# Antibody Fv replacements against a nuclear transport factor 2 family protein

The target was a nuclear transport factor 2 family protein from an unclassified Neptuniibacter.

Target sequence: MDNWLSEYALALSQLNSENLSELSMHLADEVEFRDPFTHTFTHAEFIQVLDDMFNRLDDVRFDIHSHIQSDHMGVLQWTFYASNKYTGEIKFDGMSQVFADQEGKVTYHCDYWDASALMEKVPLMGRVIGFMRKRMSHQKAQV

Starting Fv (heavy chain H: and light chain L:, each numbered sequentially): VH: EVQLVESGGGLIQPGGSLRLSCVVSGFTVSDYRMSWIRQAPGKGLEWVSVIQRKGSTFYADSVKGRFTISRDSSQNTLYLQMNSLRAEDTAVYYCARLSKREGAWGQGTLVTVSS VL: DIQMTQSPSPLSASVGDRVTITCQASQDIRKYLNWYQQKPGKAPKLLIHDTSTLQAGVPSRFSGSGSGTDFTFTISSLQPEDIATYYCQQAYQYPFTFGGGTKVEIK

The two are predicted to dock like this:
């Protein structure tokens, strides 16, 4: 598979709440997803993380600036955009390491953040989602 | 073609240990998610354990802490180490390579835990 | 863990009958449900994945439907070779739990 990463990058750049099934065609059954706060081990769990992101945030977009493929491994360079009523506009840079199987299906996807954004925006999805959960569920946050 | 052959079953007393082996051919054991599934005589299927391509492992609550899944790519073999065996662990144990696109199962190996 | 409740068990029907088996998950599993067929002395065989997608070579008389927590498996016209035990299995999160099984017999 010579171009599996560019196809995956395109799918990510076009991702929205209505086309998660199109992204899932690029994923292996046992796709593993990781960021600093989230680690999923099944296809269903990864799709649920993405669905939750779109349910909690507005104007979500990944701008994929470049990608480098080395056989079964790839790197994506991107900027993440989102918004909500509590934080306003959100923007930060990051990178992903991605692995694919012999059929070009992604088996591993790990997001890495720009360290300068760590205090405010990294990990954006987990931090923003966790922030919104705390504001909406403050009585449980004291557990 | 793709073949999975279990071995290591037998009769053991409660509290004992056994190690099941599953020799695979037609693929490399570490390139795929590999599973153990068991079936007590006359009963339904029970998911036991899985090892992910990258090595993460998961277990059913009924065996967690007592069973360990592992693999050895040089021998192309999947293992299930079973410790502190109980009567309710009596079952045919299958190794399997499972995905939504295909399923490959071994023939199973019987483990009987009885005084 | 996600508990899978399957009914009926057992089930008797005549050749040519429409057979319906239901499976209920203890939480929302979206579409991530499989159906397996197991004949005596054999390993299980995957018939349907993702609720409704038939595996290659599986006869069209088999079908599945549902979403969320409630799922249905149907044999539109039971054939003698369909005598088996059928299991649902969720593939949403580990452990990938099975239903209790439904043994289909000819009466």
């Amino acid at each position: 598979m010579d171009n599996w990463l560019s196809e995956y990058a395109l799918a990510l750049s076009q991702l929205n709440s209505e086309n998660l099934s199109e992204l899932s065609m690029h994923l292996a059954d046992e796709v593993e997803f990781r960021d600093p706060f989230t680690h999923t081990f099944t296809h269903a769990e990864f799709i649920q993380v993405l669905d939750d992101m779109f349910n909690r945030l507005d104007d979500v977009r990944f701008d994929i600036h470049s990608h480098i493929q080395s056989d079964h491994m790839g790197v994506l360079q991107w900027t993440f955009y989102a918004s909500n009523k509590y934080t306003g506009e959100i923007k930060f840079d990051g990178m992903s390491q991605v692995f694919a199987d012999q059929e070009g299906k992604v088996t591993y996807h790990c997001d890495y953040w720009d360290a300068s954004a760590l205090m405010e925006k990294v990990p954006l999805m987990g931090r923003v989602i966790g922030f919104m959960r705390k504001r909406m569920s403050h009585q449980k946050a004291q557990v | 073609e793709v073949q999975l052959v279990e071995s290591g079953g037998g009769l053991i007393q409660p509290g004992g240990s056994l190690r099941l082996s599953c020799v695979v051919s037609g693929f490399t054991v570490s390139d795929y998610r590999m599973s153990w599934i068991r079936q007590a005589p006359g009963k339904g299927l029970e998911w036991v354990s899985v090892i992910q391509r990258k090595g993460s492992t998961f277990y059913a609550d009924s065996v967690k802490g007592r069973f360990t899944i592992s693999r050895d790519s040089s021998q192309n073999t999947l293992y299930l180490q079973m410790n502190s065996l109980r009567a309710e662990d009596t079952a045919v144990y299958y190794c399997a390579r499972l995905s939504k696109r295909e399923g490959a199962w071994g023939q199973g190996t019987l483990v009987t835990v009885s005084s | 863990d996600i508990q899978m409740t399957q009914s009926p068990s057992p089930l008797s029907a005549s050749v040519g009958d429409r057979v319906t088996i239901t499976c209920q998950a203890s939480q929302d599993i979206r579409k991530y449900l499989n159906w397996y067929q197991q004949k005596p002395g054999k390993a299980p065989k995957l018939l349907i994945h993702d609720t409704s997608t038939l595996q290659a070579g599986v006869p069209s008389r088999f079908s599945g439907s549902g979403s969320g927590t409630d799922f249905t498996f149907t044999i539109s016209s039971l054939q003698p070779e369909d005598i088996a035990t059928y299991y649902c299995q969720q593939a949403y999160q580990y452990p990938f739990t099975f239903g209790g099984g439904t043994k289909v017999e000819i009466k």

All structures and outcomes here came from computational prediction, not from measurement.

## Round 1: H:K100R

H:K100, in CDR-H3, lay against target D29 and hydrogen-bonded to it through its own backbone. Arginine scored below the starting design, which remained the current lead.

H:R100 formed a salt bridge with D29 and reached target H43, but the backbone bond disappeared. H:R53 also lost its salt bridge with target E30, and contacts around target F41 rearranged. These disturbances may have outweighed the new charge pair.

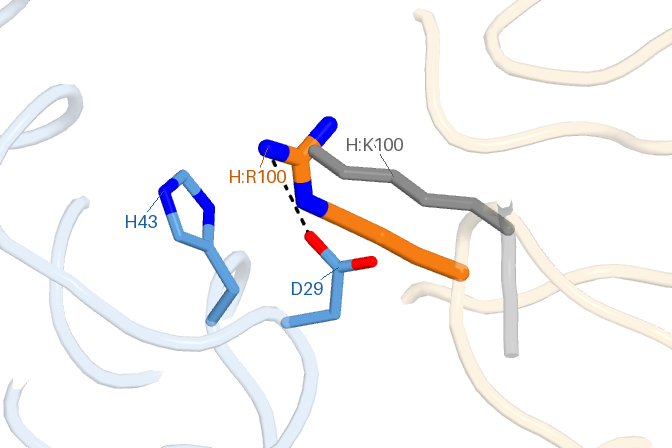
H:K100R with the old binder laid onto the new pose, showing the old side chain in gray, the new one in orange, and target D29 and H43 in blue. Each close-up shows one of several predicted models, with close polar atoms joined by dashes; the text follows the consensus of the predictions, so the two can differ.

## Round 2: H:R33Y+H:K100R+L:Q93T

H:R33 in CDR-H1 touched target E30, H:K100 touched target D29, and L:Q93 in CDR-L3 touched target E45. Predicted binding was far weaker, and the combination was dropped.

The variant could not be placed reliably on the target, so no contacts explained the loss.

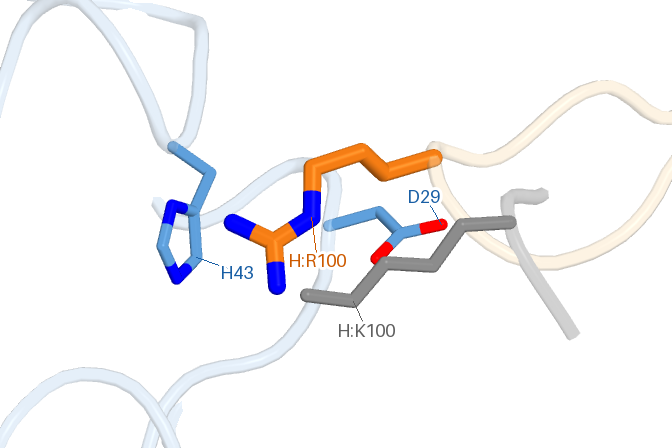
H:K100R near target D29 and H43, with the variant laid onto the earlier design's pose.

## Round 3: L:Q93T

L:Q93 rested against target E45 without a hydrogen bond. Threonine alone was predicted to strengthen binding, and this variant became the current lead.

L:T93 kept the packing and added a hydrogen bond to E45. Its short, branched side chain probably held a hydroxyl near the carboxylate more steadily than flexible glutamine could hold its amide. Elsewhere, H:Q52 gained packing against target F41, and H:K54 against target E32.

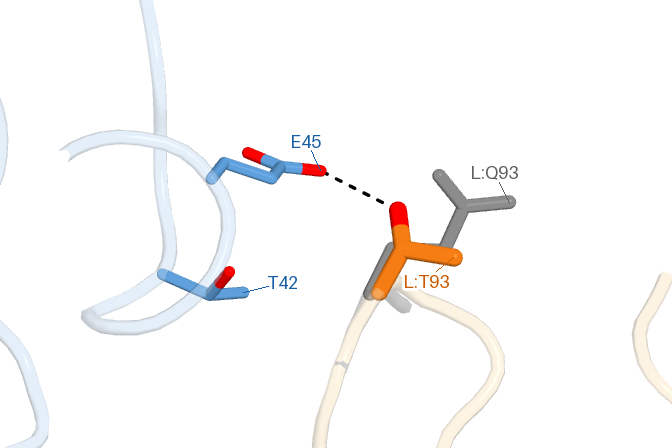
L:Q93T beside target T42 and E45.

## Round 4: H:R33K+H:F58P+L:R30L

In the current lead, H:R33 formed a salt bridge with target D29 and touched E30, while H:F58 in CDR-H2 lay against target F41. L:R30 in CDR-L1 hydrogen-bonded to target Q48 and paired with D51. The variant was far inferior by the score and was discarded.

No dependable pose emerged. Proline could have distorted the strand at H:58, although its effect was not isolated.

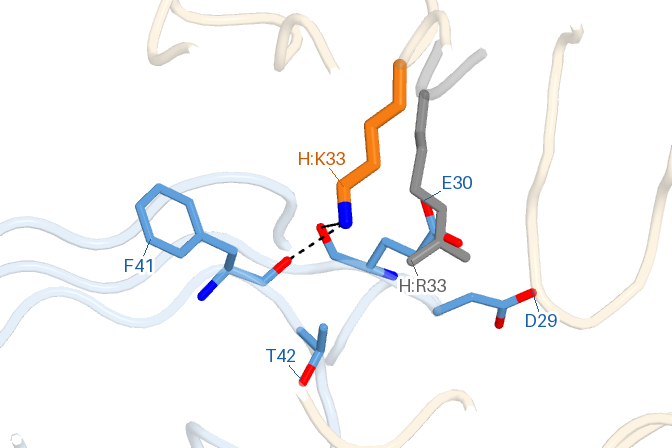
H:R33K with target D29, E30, F41 and T42.

## Round 5: H:R33P+L:Y32R+L:Y94H

H:R33 engaged target D29 and E30. L:Y32 in CDR-L1 covered target H43 and A44, hydrogen-bonding to the histidine, and L:Y94 in CDR-L3 met target F41 and T42. These replacements were expected to reduce affinity greatly, so the current lead stood.

The modelled complex was too uncertain to interpret. Removing two interface tyrosines while constraining CDR-H1 with proline offered several possible causes.

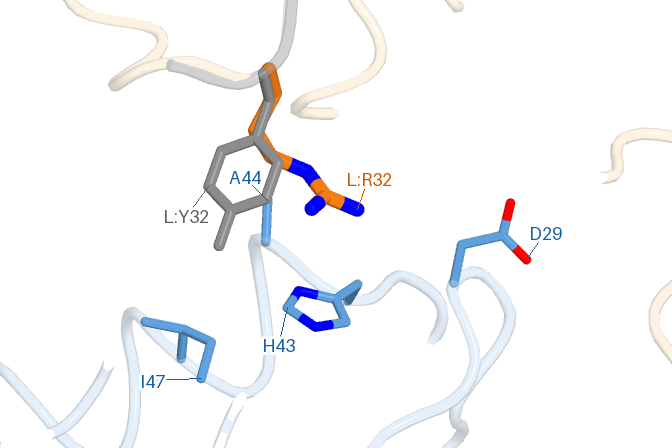
L:Y32R near target D29, H43, A44 and I47, with the variant superposed on the earlier design's pose.

## Round 6: H:R33Y+H:Q52T+L:R30K

H:R33 paired with target D29 and touched E30. H:Q52 in CDR-H2 lay against target F41 and bonded to its backbone, and L:R30 held target Q48 and D51. The variant scored above the current lead, and all three replacements were carried forward.

H:Y33 packed against E30 and F41, bonded to E30 through its own backbone, and hydrogen-bonded to the backbone of target V31, E32 and F41. H:T52 touched E32 and F41, and both it and H:S56 bonded to E32. In contrast, L:K30 only grazed Q48, the D51 salt bridge vanished, and L:Y32 lost its bond to target H43.

A closer fit against the target's strands probably outweighed the losses, though no replacement could be credited alone. H:R33Y had also been part of the large drop in round 2, so its companions evidently mattered.

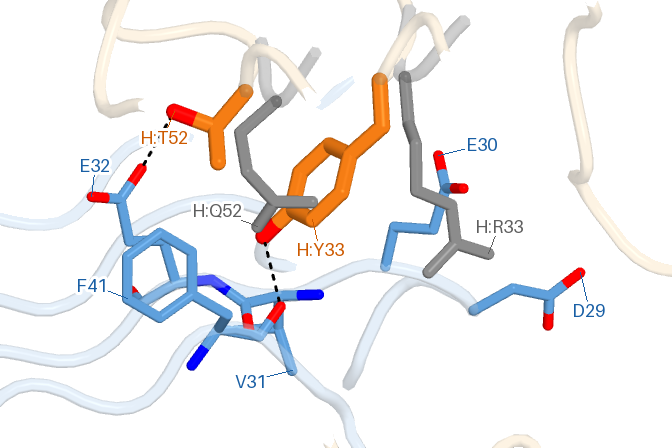
H:R33Y+H:Q52T with target D29, E30, V31, E32 and F41.

## Round 7: H:L98I+H:R101K+L:Y92V

In CDR-H3, H:L98 and H:R101 only brushed target E30 and D29, respectively. L:Y92 in CDR-L3 lay against target A44 and Q48, bonded to Q48, and used its backbone to bond to target T42. Predicted binding was much weaker, and nothing was kept.

No trustworthy placement was found. Valine's inability to span the tyrosine's contacts was a plausible cause, but the heavy-chain replacements might also have altered their loop.

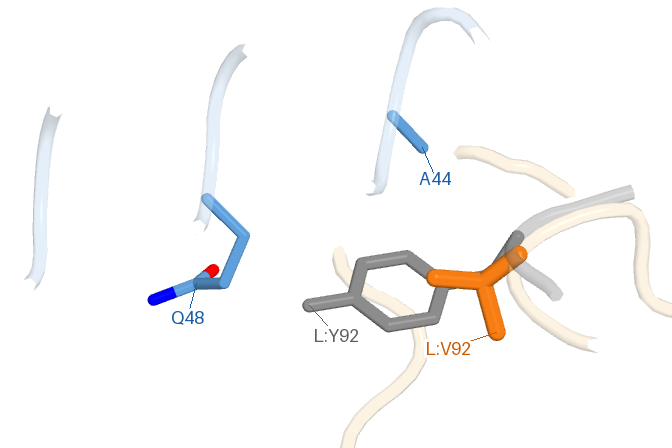
L:Y92V near target A44 and Q48, with the variant laid onto the earlier design's pose.

## Round 8: H:R101S

H:R101 made only marginal contact with target D29. Serine scored about level with the current lead and was not adopted.

H:S101 hydrogen-bonded to D29 through both side chain and backbone. Meanwhile, H:Y33 lost its bonds to the backbone of target V31 and E32, and H:T52 lost its bond to E32. The gains and losses appeared to cancel.

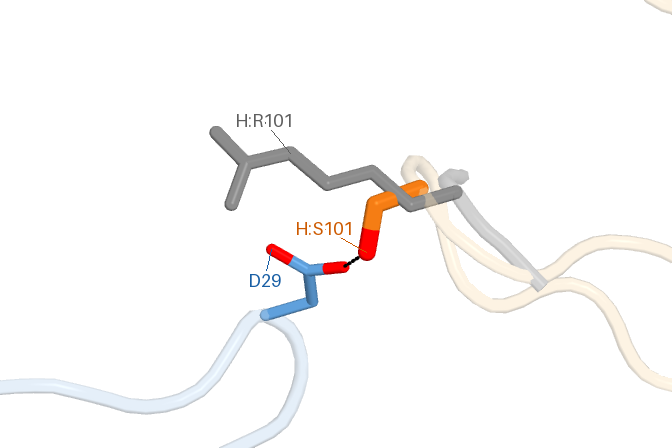
H:R101S beside target D29.

## Round 9: H:K100R+H:E102Y+L:A91T

H:K100 rested on target D29, H:E102 in CDR-H3 had no consistent target contact, and L:A91 in CDR-L3 skimmed target A44. Together the replacements were expected to enhance affinity, and the variant became the current lead.

H:R100 lay against target H43 and bonded through its backbone to target E30. H:Y102 only grazed D29, as L:T91 did target T42 and A44. Nearby, H:S99 gained packing against D29 and E30, and H:R101 against D29, although the same H:Y33 and H:T52 bonds were lost as in round 8.

CDR-H3 seemed to sit closer to the acidic loop, perhaps helped by removal of the negative charge at H:102. Since H:K100R alone had scored below the start, any benefit from arginine probably depended on its surroundings.

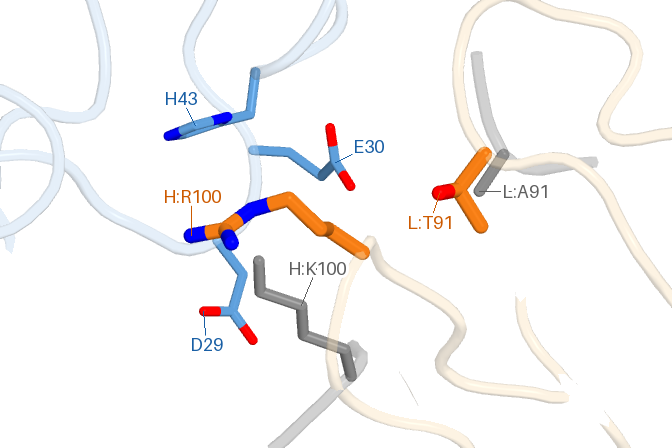
H:K100R+L:A91T with target D29, E30 and H43, the old binder being laid onto the new pose.

## Round 10: H:S56N+H:F58L+L:F96L

H:S56 and H:F58 in CDR-H2 both touched target F41, and L:F96 in CDR-L3 touched target T42. Predicted binding was essentially unchanged, and the current lead was retained.

H:N56 traded F41 for a hydrogen bond to target E32, H:L58 still packed against F41, and L:L96 had no stable contact. H:T52 regained its bond to E32, and H:R100 formed a salt bridge with target D29. Leucine seemed an adequate hydrophobic partner for F41, and the polar gains may have offset the lost packing.

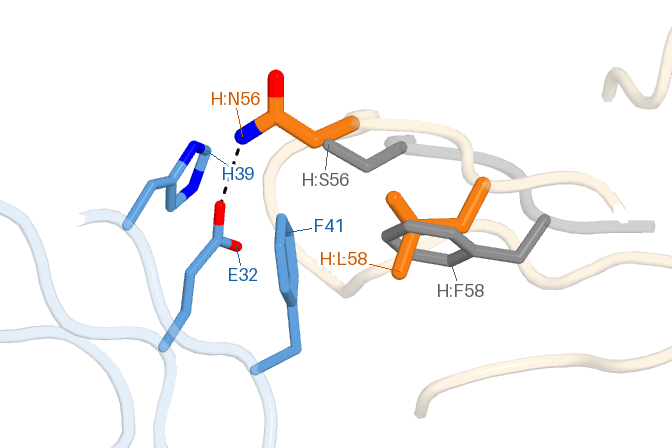
H:S56N+H:F58L with target E32, H39 and F41.

## Round 11: L:Y32D+L:T93V+L:Y94H

L:Y32 covered target H43 and A44, L:T93 hydrogen-bonded to target E45, and L:Y94 lay against target T42. The variant scored far below the current lead and was set aside.

The pose shifted. L:D32 scarcely reached A44, L:V93 touched E45 without a hydrogen bond, and L:H94 bonded to target E30. Losing tyrosine packing and the threonine hydroxyl, while adding negative charge near an acidic surface, could all have contributed.

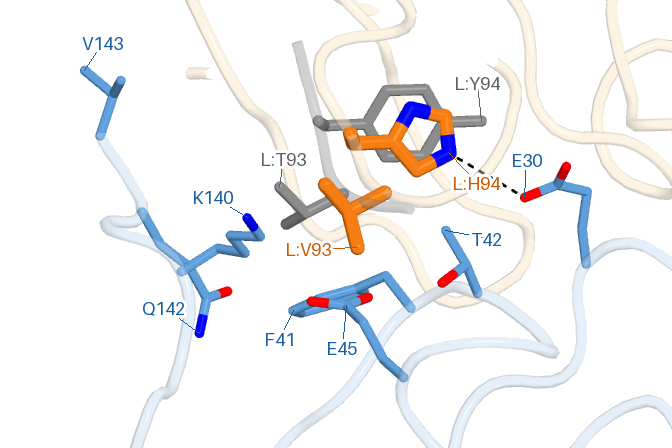
L:T93V+L:Y94H with target E30, F41, T42, E45, K140, Q142 and V143.

## Round 12: H:F58L+H:R100Q+L:T93S

H:F58 met target F41, H:R100 touched target H43 and bonded through its backbone to E30, and L:T93 bonded to target E45. The variant was comparable by the score and did not displace the current lead.

H:L58 again preserved the F41 contact. H:Q100 lay against target D29 and H43, and L:S93 against E45, but neither kept the earlier hydrogen bond. H:R53 also lost its bond to the E30 backbone. Bonds gained from H:Y33 and H:T52 to target E32 may have compensated.

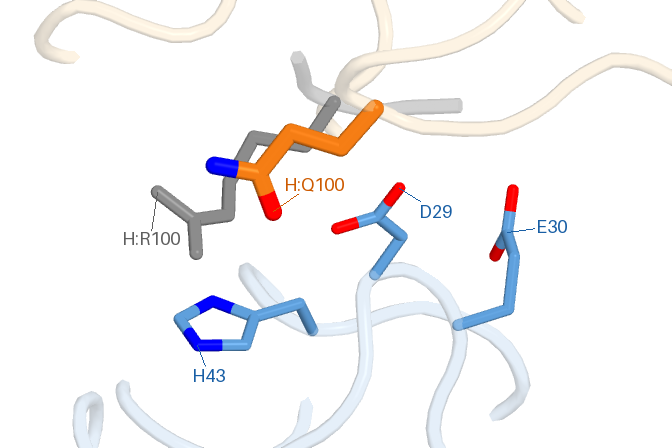
H:R100Q with target D29, E30 and H43.

## Round 13: L:F96N

L:F96 rested against target T42. Asparagine was expected to leave affinity about the same, and the current lead stayed.

L:N96 made no persistent contact, while L:Y94 gained packing against target F41. As in round 10, the phenyl ring appeared dispensable.

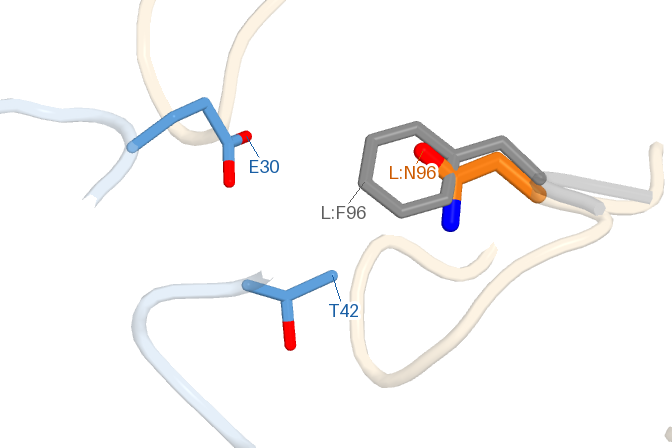
L:F96N near target E30 and T42.

## Round 14: H:T52K+H:R53T+H:K54E

In CDR-H2, H:T52 lightly touched target E32 and F41, H:R53 bonded to the backbone of target E30 and met T107, and H:K54 lay against target Y108. The replacements were predicted to weaken binding sharply and were rejected.

The binder's position was left unresolved. A long lysine might have crowded H:52, and exchanging two basic residues for threonine and glutamate might have suited the acidic site poorly.

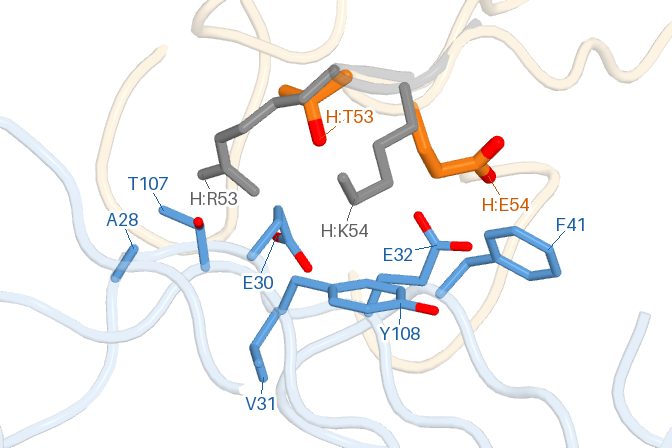
H:R53T+H:K54E near target A28, E30, V31, E32, F41, T107 and Y108, with the variant superposed on the earlier design's pose.

## Round 15: H:Y33E

H:Y33 packed against target E30 and F41 and hydrogen-bonded to the F41 backbone. Glutamate was far inferior by the score, so tyrosine was kept.

H:E33 put a negative charge close to E30, and the pose shifted. H:R53, H:K54 and H:S56 lost their respective contacts with target T107, Y108 and F41, while H:K54 moved onto F41 and H:R100 bonded to the backbone of target S24 and L27. This single replacement showed the position's sensitivity, probably to both charge repulsion and loss of the ring.

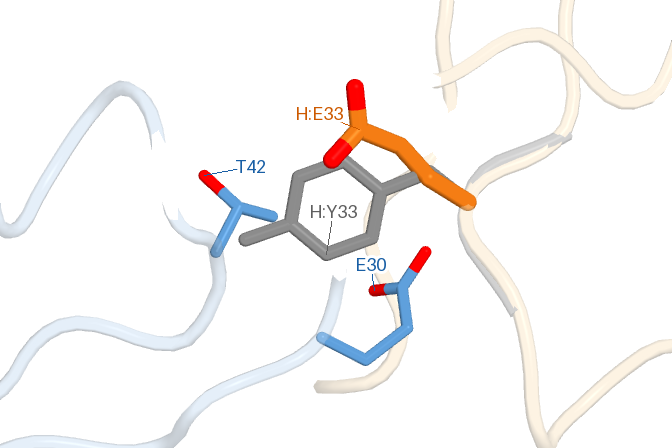
H:Y33E near target E30 and T42, with the old binder laid onto the new pose.

## Round 16: H:K54I+L:Y92M+L:Y94N

H:K54 touched target Y108. L:Y92 lay against target A44 and Q48 and bonded through its backbone to target T42, which L:Y94 also touched. Predicted binding was far weaker, leaving the current lead in place.

The binder adopted a different pose. H:I54 met target S6, E7 and L10, and L:N94 met target M25. L:M92 still touched A44, but its backbone bonded to target S24 and H43. The replaced side chains had likely helped to set the earlier orientation, though their shares could not be separated.

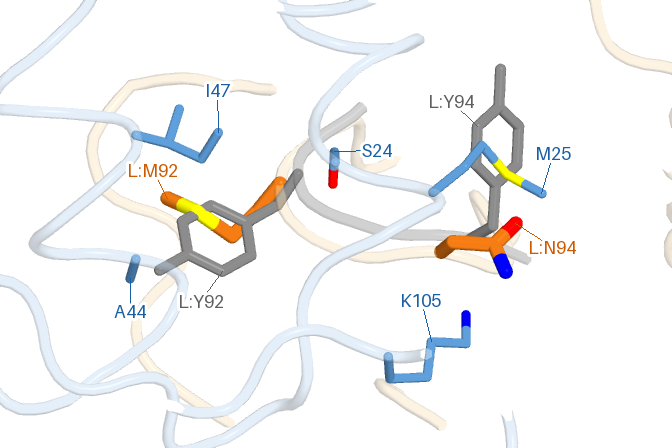
L:Y92M+L:Y94N with target S24, M25, A44, I47 and K105, the old binder being laid onto the new pose.

## The final design and what the target favored

The round 9 variant was the best overall. It carried H:R33Y+H:Q52T+H:K100R+H:E102Y+L:R30K+L:A91T+L:Q93T, scored far above the start, and had a confidently predicted interface.

Final sequence: VH: EVQLVESGGGLIQPGGSLRLSCVVSGFTVSDYYMSWIRQAPGKGLEWVSVITRKGSTFYADSVKGRFTISRDSSQNTLYLQMNSLRAEDTAVYYCARLSRRYGAWGQGTLVTVSS VL: DIQMTQSPSPLSASVGDRVTITCQASQDIKKYLNWYQQKPGKAPKLLIHDTSTLQAGVPSRFSGSGSGTDFTFTISSLQPEDIATYYCQQTYTYPFTFGGGTKVEIK

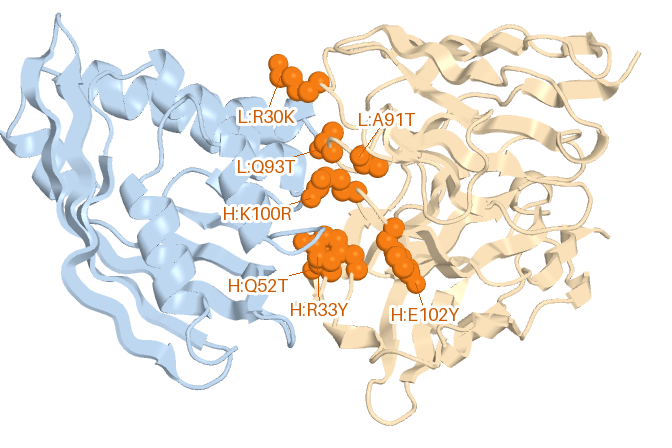
The whole final complex, with the target in pale blue, the binder in pale orange, and side chains that differ from the start as orange spheres.

On the heavy chain, the predictions favored tyrosine at H:33, able both to pack against target E30 and F41 and to bond to the F41 backbone. It was accompanied by a small polar residue at H:52 and a hydrophobic one, phenylalanine or leucine, at H:58. The long, basic H:R53 and H:K54 reached target T107 and Y108, while polar or basic residues at H:99 to H:101 met the target's acidic D29–E30 loop.

On the light chain, they favored threonine at L:93, bonded to target E45, the only gain traced to a single replacement. Tyrosines at L:32, L:92 and L:94 covered target T42, H43, A44 and Q48. Every variant lacking one scored far lower, although each carried other replacements too. L:96, like H:101, tolerated a smaller polar residue.

The predictions argued most directly against glutamate at H:33. Less certainly, because the evidence came from combined replacements, they disfavored proline at H:33 or H:58, acidic residues at H:54 or L:32, and loss of the light chain's interface tyrosines.